# Minibinder design against a Prevotellaceae sigma-70 factor

The target is an RNA polymerase sigma-70 factor from Prevotellaceae, possibly a single domain of it.

Target sequence: MQFDEFYISWYSRAKRFARHYVLTDADAENMVQDVFLQLYEHWSALADATNITAYLFTSLRNRCLSTLRRQLKEQREHEQYCTEEVLMMQVRYGSLESMDTAFRDETDITERIRQAVDALPEQCRRVFVMHKLEGRCNKDVARELGITVNTVETQMKIAYRKLRCELRDCLPLLLLLV

Starting binder: MSEELEELLKEAYEYVIEEMKETGDKKRALINLLLIYILVVMKAAMSGIDDDELLDRLRKYYEEAVKEVYKIAS

The predicted pose of the binder on its target:
């Protein structure tokens, strides 16, 4: 994909993302322009070797965090924002911070996922592992296990529900399983 | 995929609201509502979903959940 095609396809989505976290359209515009300039300068290295969409949003996240950190520091020094504005800055900061933690390879998070999968009843665990972790389609899973495709689908729903219950304090990680 | 993402967001929001009722932690609930909304929108975008009606419904679910948090916390 050429840079111009990527820019046209993703500019408005990037601005919409930034606008959830910064106060003004001007701040969001400047931030997005800076990120796209950075992408342009490194395009040949980034376009083939990485998930360029993930790089875009990681860059936006980091800049949004820096902006929010500065605003919260200004509030402590000058009290320029009302209570509701401060709450929303804290909420925005917390959501961005949690986004990074949700995807970090920490032993506790990885182990919790492994334990939750291991605790699944045998049939739904086998179906979940084959389909989601090994990437096999439902038809192949059904054939290997000697069950119907409809049963595979039902077992996946059961597995997902149980995992959501067990990992309810790690809900962002479950979105990666869809 | 669109139907699965919408269903997941609604179910996750039910959990966030119930947890808030138990803990009273308004700020934590608001953090989780925004996080889930953005992650679902990002997942839809990365999956090539170009469905404005879905995106509008997701935004409305987020806004309604935020209103519910303020109502409970009042």

All structures and binding effects here come from computation, not from experiment.

## Helix 2 and the target's aromatic patch

The first design makes two replacements in binder helix 2, M42I and A45L. M42 lies against target F17 and F57, and A45 against target W10. The predicted effect on affinity is detrimental, so the starting binder remains the baseline. L45 adds target R13, but I42 loses F57. The shorter, branched isoleucine may lack methionine's reach, though the two effects cannot be separated.

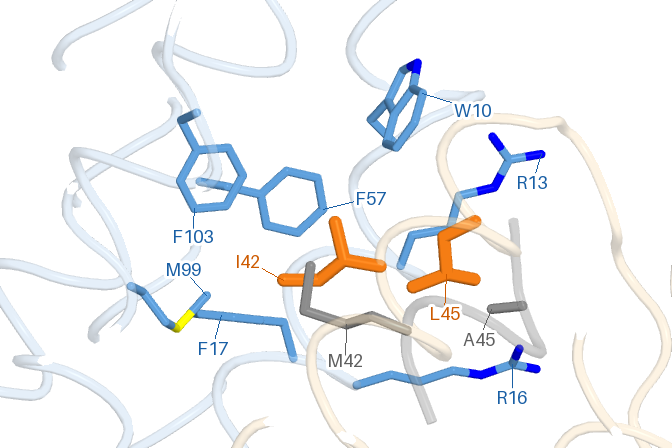
M42I and A45L near target W10, R13, F17 and F57, with old side chains gray, new ones orange and target residues blue. Each close-up shows one of several predicted models, with close polar atoms joined by dashes; the text counts only contacts that most of the models share.

I38F replaces a helix 2 residue nestled among target F17, H20, Y21 and M99. The variant is predicted to perform worse than the baseline. It has no reliable binding position, perhaps because a rigid ring fits poorly among these side chains.

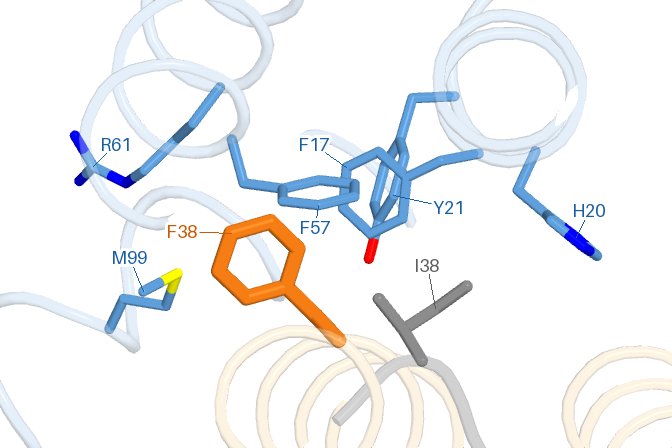
I38F with target F17, H20, Y21 and M99.

## The target's C-terminal stretch

The next design pairs E11D in helix 1 with I36M in helix 2. Binder E11 forms a salt bridge with target R164, and binder I36 touches target L171. As modeled, the pair appears to enhance binding, and both enter the baseline. D11 keeps the bridge and also rests against R164, while M36 extends to target P172. Either closer fit could account for the gain.

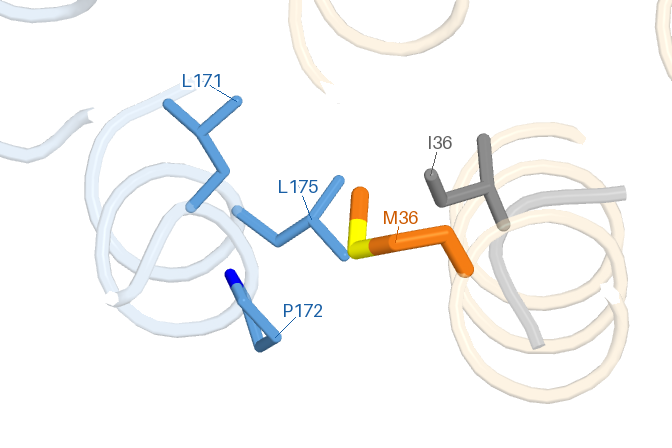
I36M with target L171, P172 and L175.

D11L and K43H alter the binder's partner for target R164 and a helix 2 lysine that hydrogen-bonds to the backbone of target L175 and V178. Predicted association is strongly disfavored relative to the baseline. No dependable complex emerges. Leucine cannot form a salt bridge and histidine is shorter than lysine, so both polar anchors are probably lost.

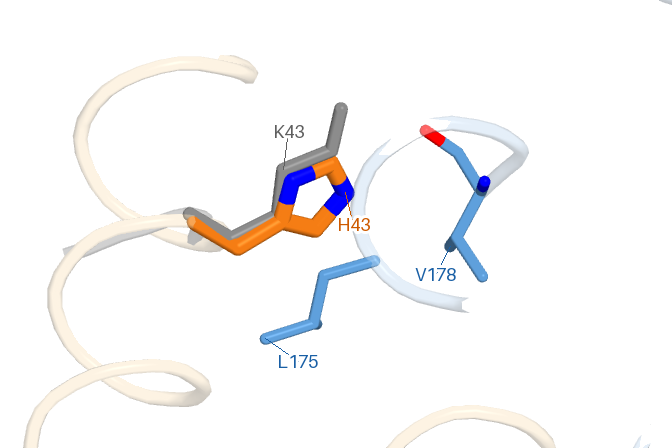
K43H, overlaid on the earlier pose, with target L175 and V178.

## The middle and end of helix 2

I38N and M46E put polar side chains where binder I38 meets target F17, H20, Y21 and M99 and binder M46 meets target T53. The expected effect on affinity is unfavorable. N38 hydrogen-bonds to Y21 but lets go of H20 and M99, and E46 shifts to target N51 and A54. The new polar contacts may not repay the lost nonpolar surface.

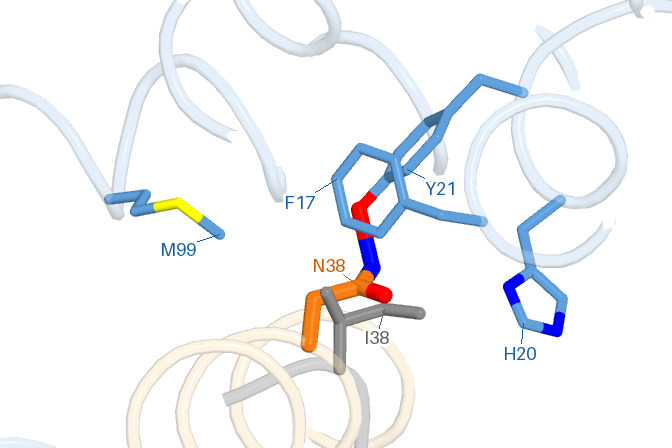
I38N with target F17, H20, Y21 and M99.

L34K replaces a binder leucine surrounded by target Y21, V91, R92 and S95. Against the target, the variant is predicted to do far worse than the baseline. Its placement becomes uncertain, plausibly because it would bury a positive charge beside R92.

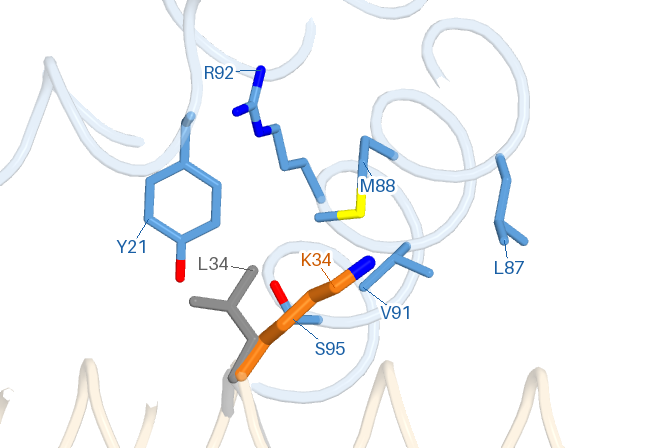
L34K, overlaid on the earlier pose, with target Y21, V91, R92 and S95.

## Helix 1 and the hydrophobic center

E4W changes a helix 1 residue lying against target Y160, and L55I a helix 3 residue that only grazes target R16. In the model, the pair impairs binding. W4 moves to target K132 and V178, I55 makes no lasting contact, and binder K43 loses its hydrogen bond to target L175. The bulky tryptophan may disturb this end of the interface.

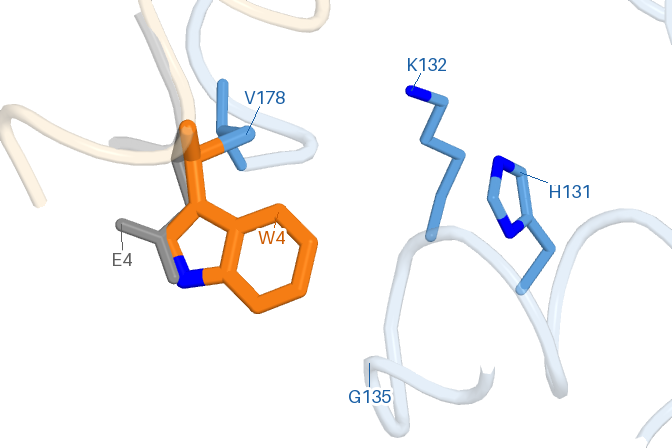
E4W with target K132 and V178, the old binder overlaid on the new pose.

L39K and A45G both fall in helix 2, where L39 touches target M99, F103, P172 and L175, and A45 touches target W10. Predicted association falls far below the baseline. The binder finds no convincing position. A charge in such oily surroundings is a likely cause, and glycine may also loosen the helix.

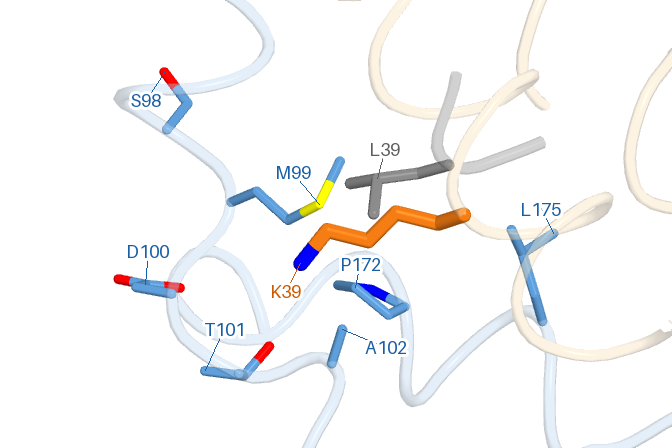
L39K with target M99, P172 and L175.

L8I and I38M exchange one hydrophobic side chain for another. Binder L8 contacts target R164, L174 and L175, and binder I38 sits among target F17, H20, Y21 and M99. The computed effect on affinity is beneficial, and both replacements join the baseline. Each keeps the same partners, while binder E18 gains a salt bridge to target R168 and binder E7 meets R164. Flexible methionine may settle better among the rings, but neither replacement is tested alone.

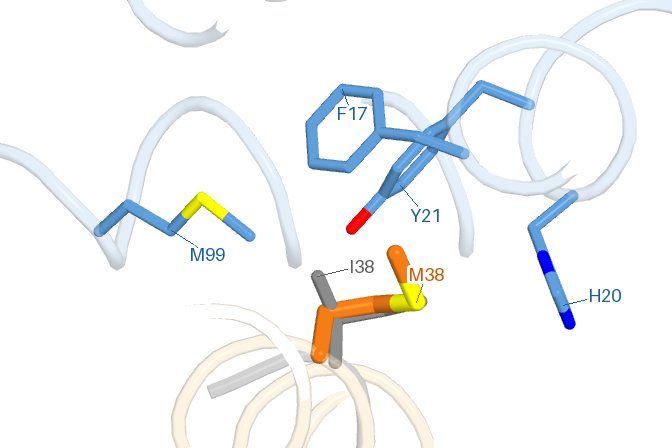
I38M with target F17, H20, Y21 and M99.

M38P places proline at that same site, between the target's rings and its M99. The variant performs far worse than the baseline in prediction. P38 retains only target F17 and Y21, and binder Y37 loses its hydrogen bond to target H20. Proline probably distorts helix 2 as well as underfilling the pocket.

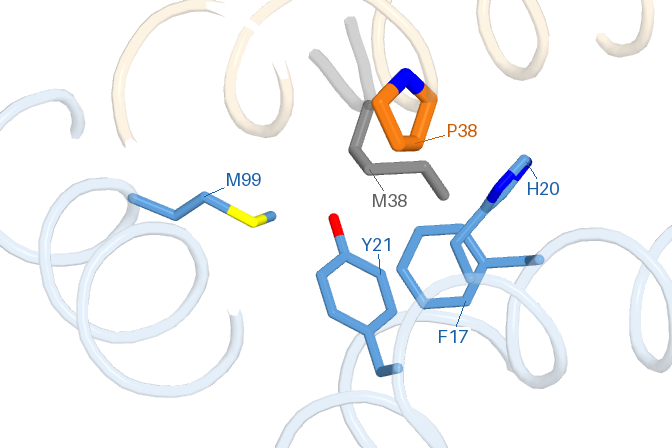
M38P with target F17, H20, Y21 and M99.

L35W and M42F enlarge the binder's helix 2 face. L35 touches target S98 and M99, with a backbone hydrogen bond to S95, and M42 touches target F17, F57 and M99. Modeled binding is severely impaired. W35 reaches target P172 but lacks the hydrogen bond, and F42 trades F17 and M99 for target F103. The added bulk may push the helix out of place.

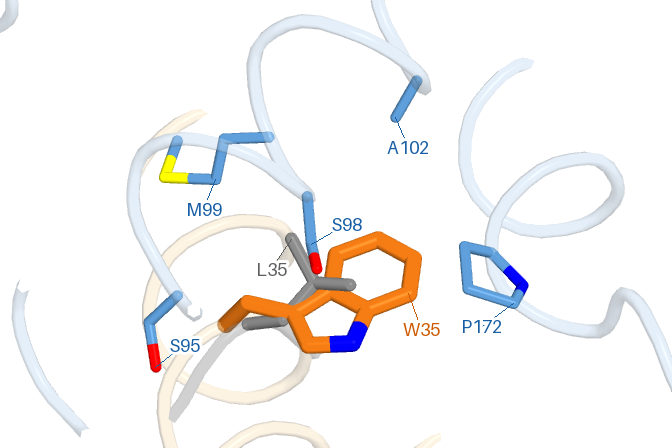
L35W with target S95, S98, M99 and P172.

I8D and L35S turn two hydrophobic binder positions polar, the first facing target R164, L174 and L175 and the second target S95, S98 and M99. The computed association is much less favorable than the baseline's. D8 leaves its partners for a salt bridge with target K132, and S35 hydrogen-bonds to S95 and S98 but loses M99. Polar bonds again seem a poor substitute for hydrophobic contact.

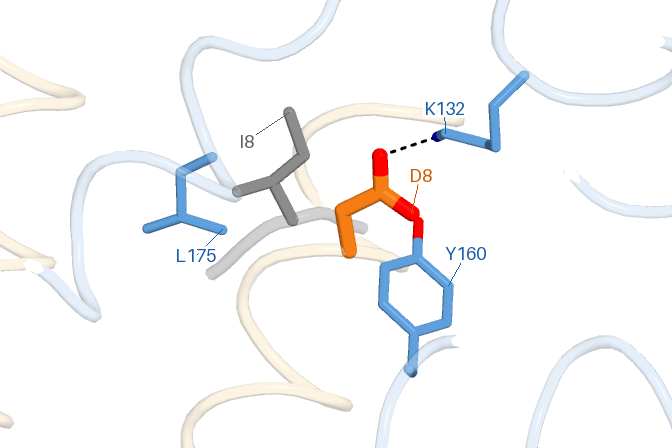
I8D with target K132, Y160 and L175, the old binder overlaid on the new pose.

## The edges of the interface

K43E reverses the charge of the binder lysine bonded to the backbone of target L175 and V178. The predicted effect on affinity is strongly detrimental. E43 holds no steady contact. Glutamate cannot donate hydrogen bonds to backbone carbonyls, and the end of the target chain may repel it. Loss of this lysine could also explain the earlier design containing K43H.

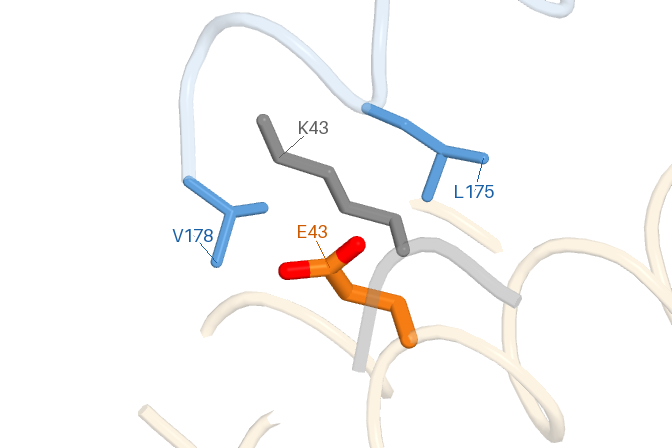
K43E with target L175 and V178.

Y37R replaces a helix 2 tyrosine that lies against target H20 and hydrogen-bonds to it. The variant is expected to bind less well than the baseline. R37 keeps both interactions, so the contacts do not explain the decline.

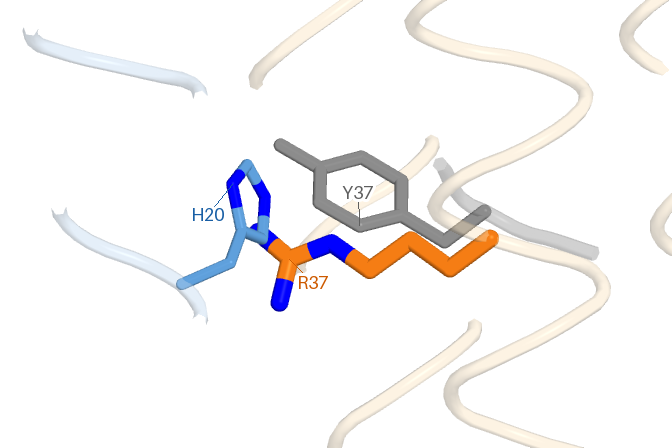
Y37R with target H20.

A45W puts a large ring late in helix 2, where alanine touches target W10 and F57. In the model it enhances binding, and it enters the baseline. W45 keeps both partners and adds target R13 and R16, probably filling open space with a ring suited to aromatic and arginine neighbors. The earlier setback with A45L may therefore stem from its companion M42I, or from leucine's different shape.

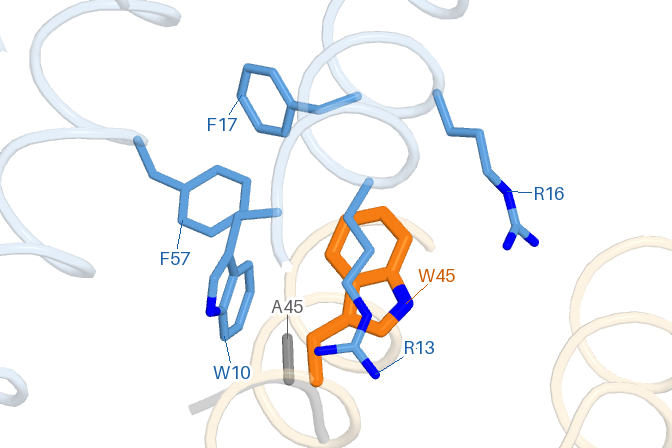
A45W with target W10, R13, R16 and F57.

D52N neutralizes a helix 3 residue that just brushes target R16. Predicted association is on par with the baseline, which stays unchanged. N52 has no persistent partner, suggesting that the original contact adds little.

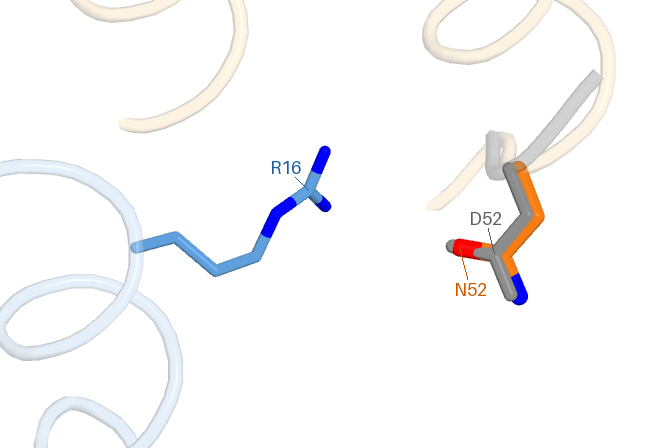
D52N with target R16.

E18N replaces the helix 1 glutamate that forms a salt bridge with target R168. Little or no effect on affinity is expected, and the baseline keeps E18. The bridge disappears, so this probably exposed pairing seems dispensable.

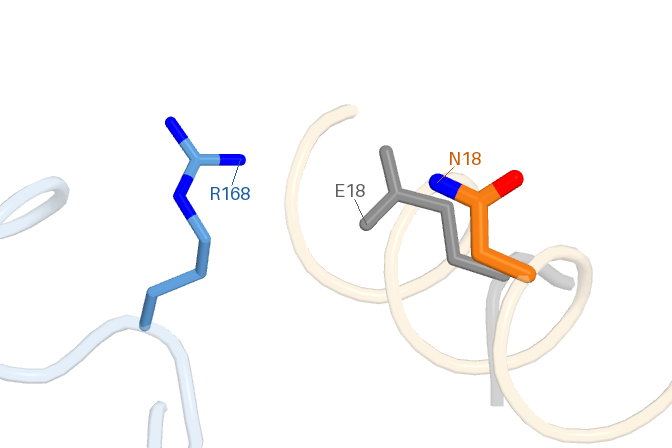
E18N with target R168.

A12S and V40E change a helix 1 alanine touching target L171 and a helix 2 valine touching target L175. The variant is predicted to fare far worse than the baseline. No trustworthy pose results. Both put polar groups against leucines, and the charged glutamate is plausibly the costlier.

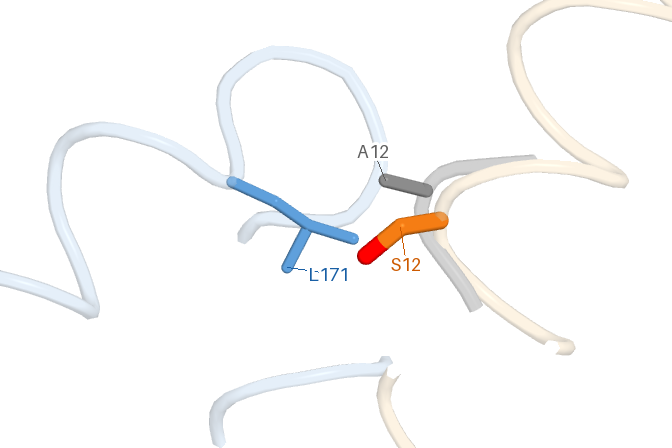
A12S, overlaid on the earlier pose, with target L171.

## The whole interface

The best design carries L8I, E11D, I36M, I38M and A45W. It is predicted to bind far better than the starting binder, with a confidently modeled interface.

Final binder: MSEELEEILKDAYEYVIEEMKETGDKKRALINLLLMYMLVVMKAWMSGIDDDELLDRLRKYYEEAVKEVYKIAS

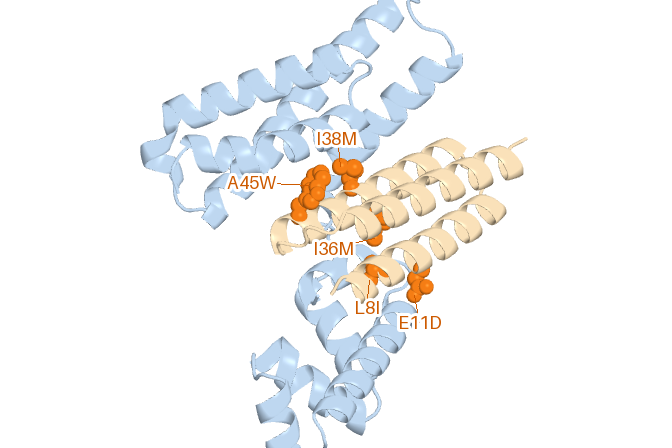
The final complex, with the target pale blue, the binder pale orange and side chains that differ from the start as orange spheres.

The predictions favor a hydrophobic helix 2 face with well-matched sizes. Binder L34 and L35 meet the target helix running from R92 to M99, flexible M38 and M42 fit the aromatic patch around target F17, and tryptophan at 45 spans target W10, R13, R16 and F57. Binder I8, A12, M36, L39 and V40 cover the nonpolar stretch from target L171 to L175, though evidence for these comes from paired replacements.

Among polar contacts, the predictions favor lysine at binder 43 for the target's terminal backbone, an acid at 11 for target R164, and tyrosine over arginine at 37 for target H20. Binder charges at 18 and 52 appear optional. They disfavor charged or polar groups on the hydrophobic face, proline or phenylalanine at 38, aromatic rings at 35 and 42 together, and an acid at 43.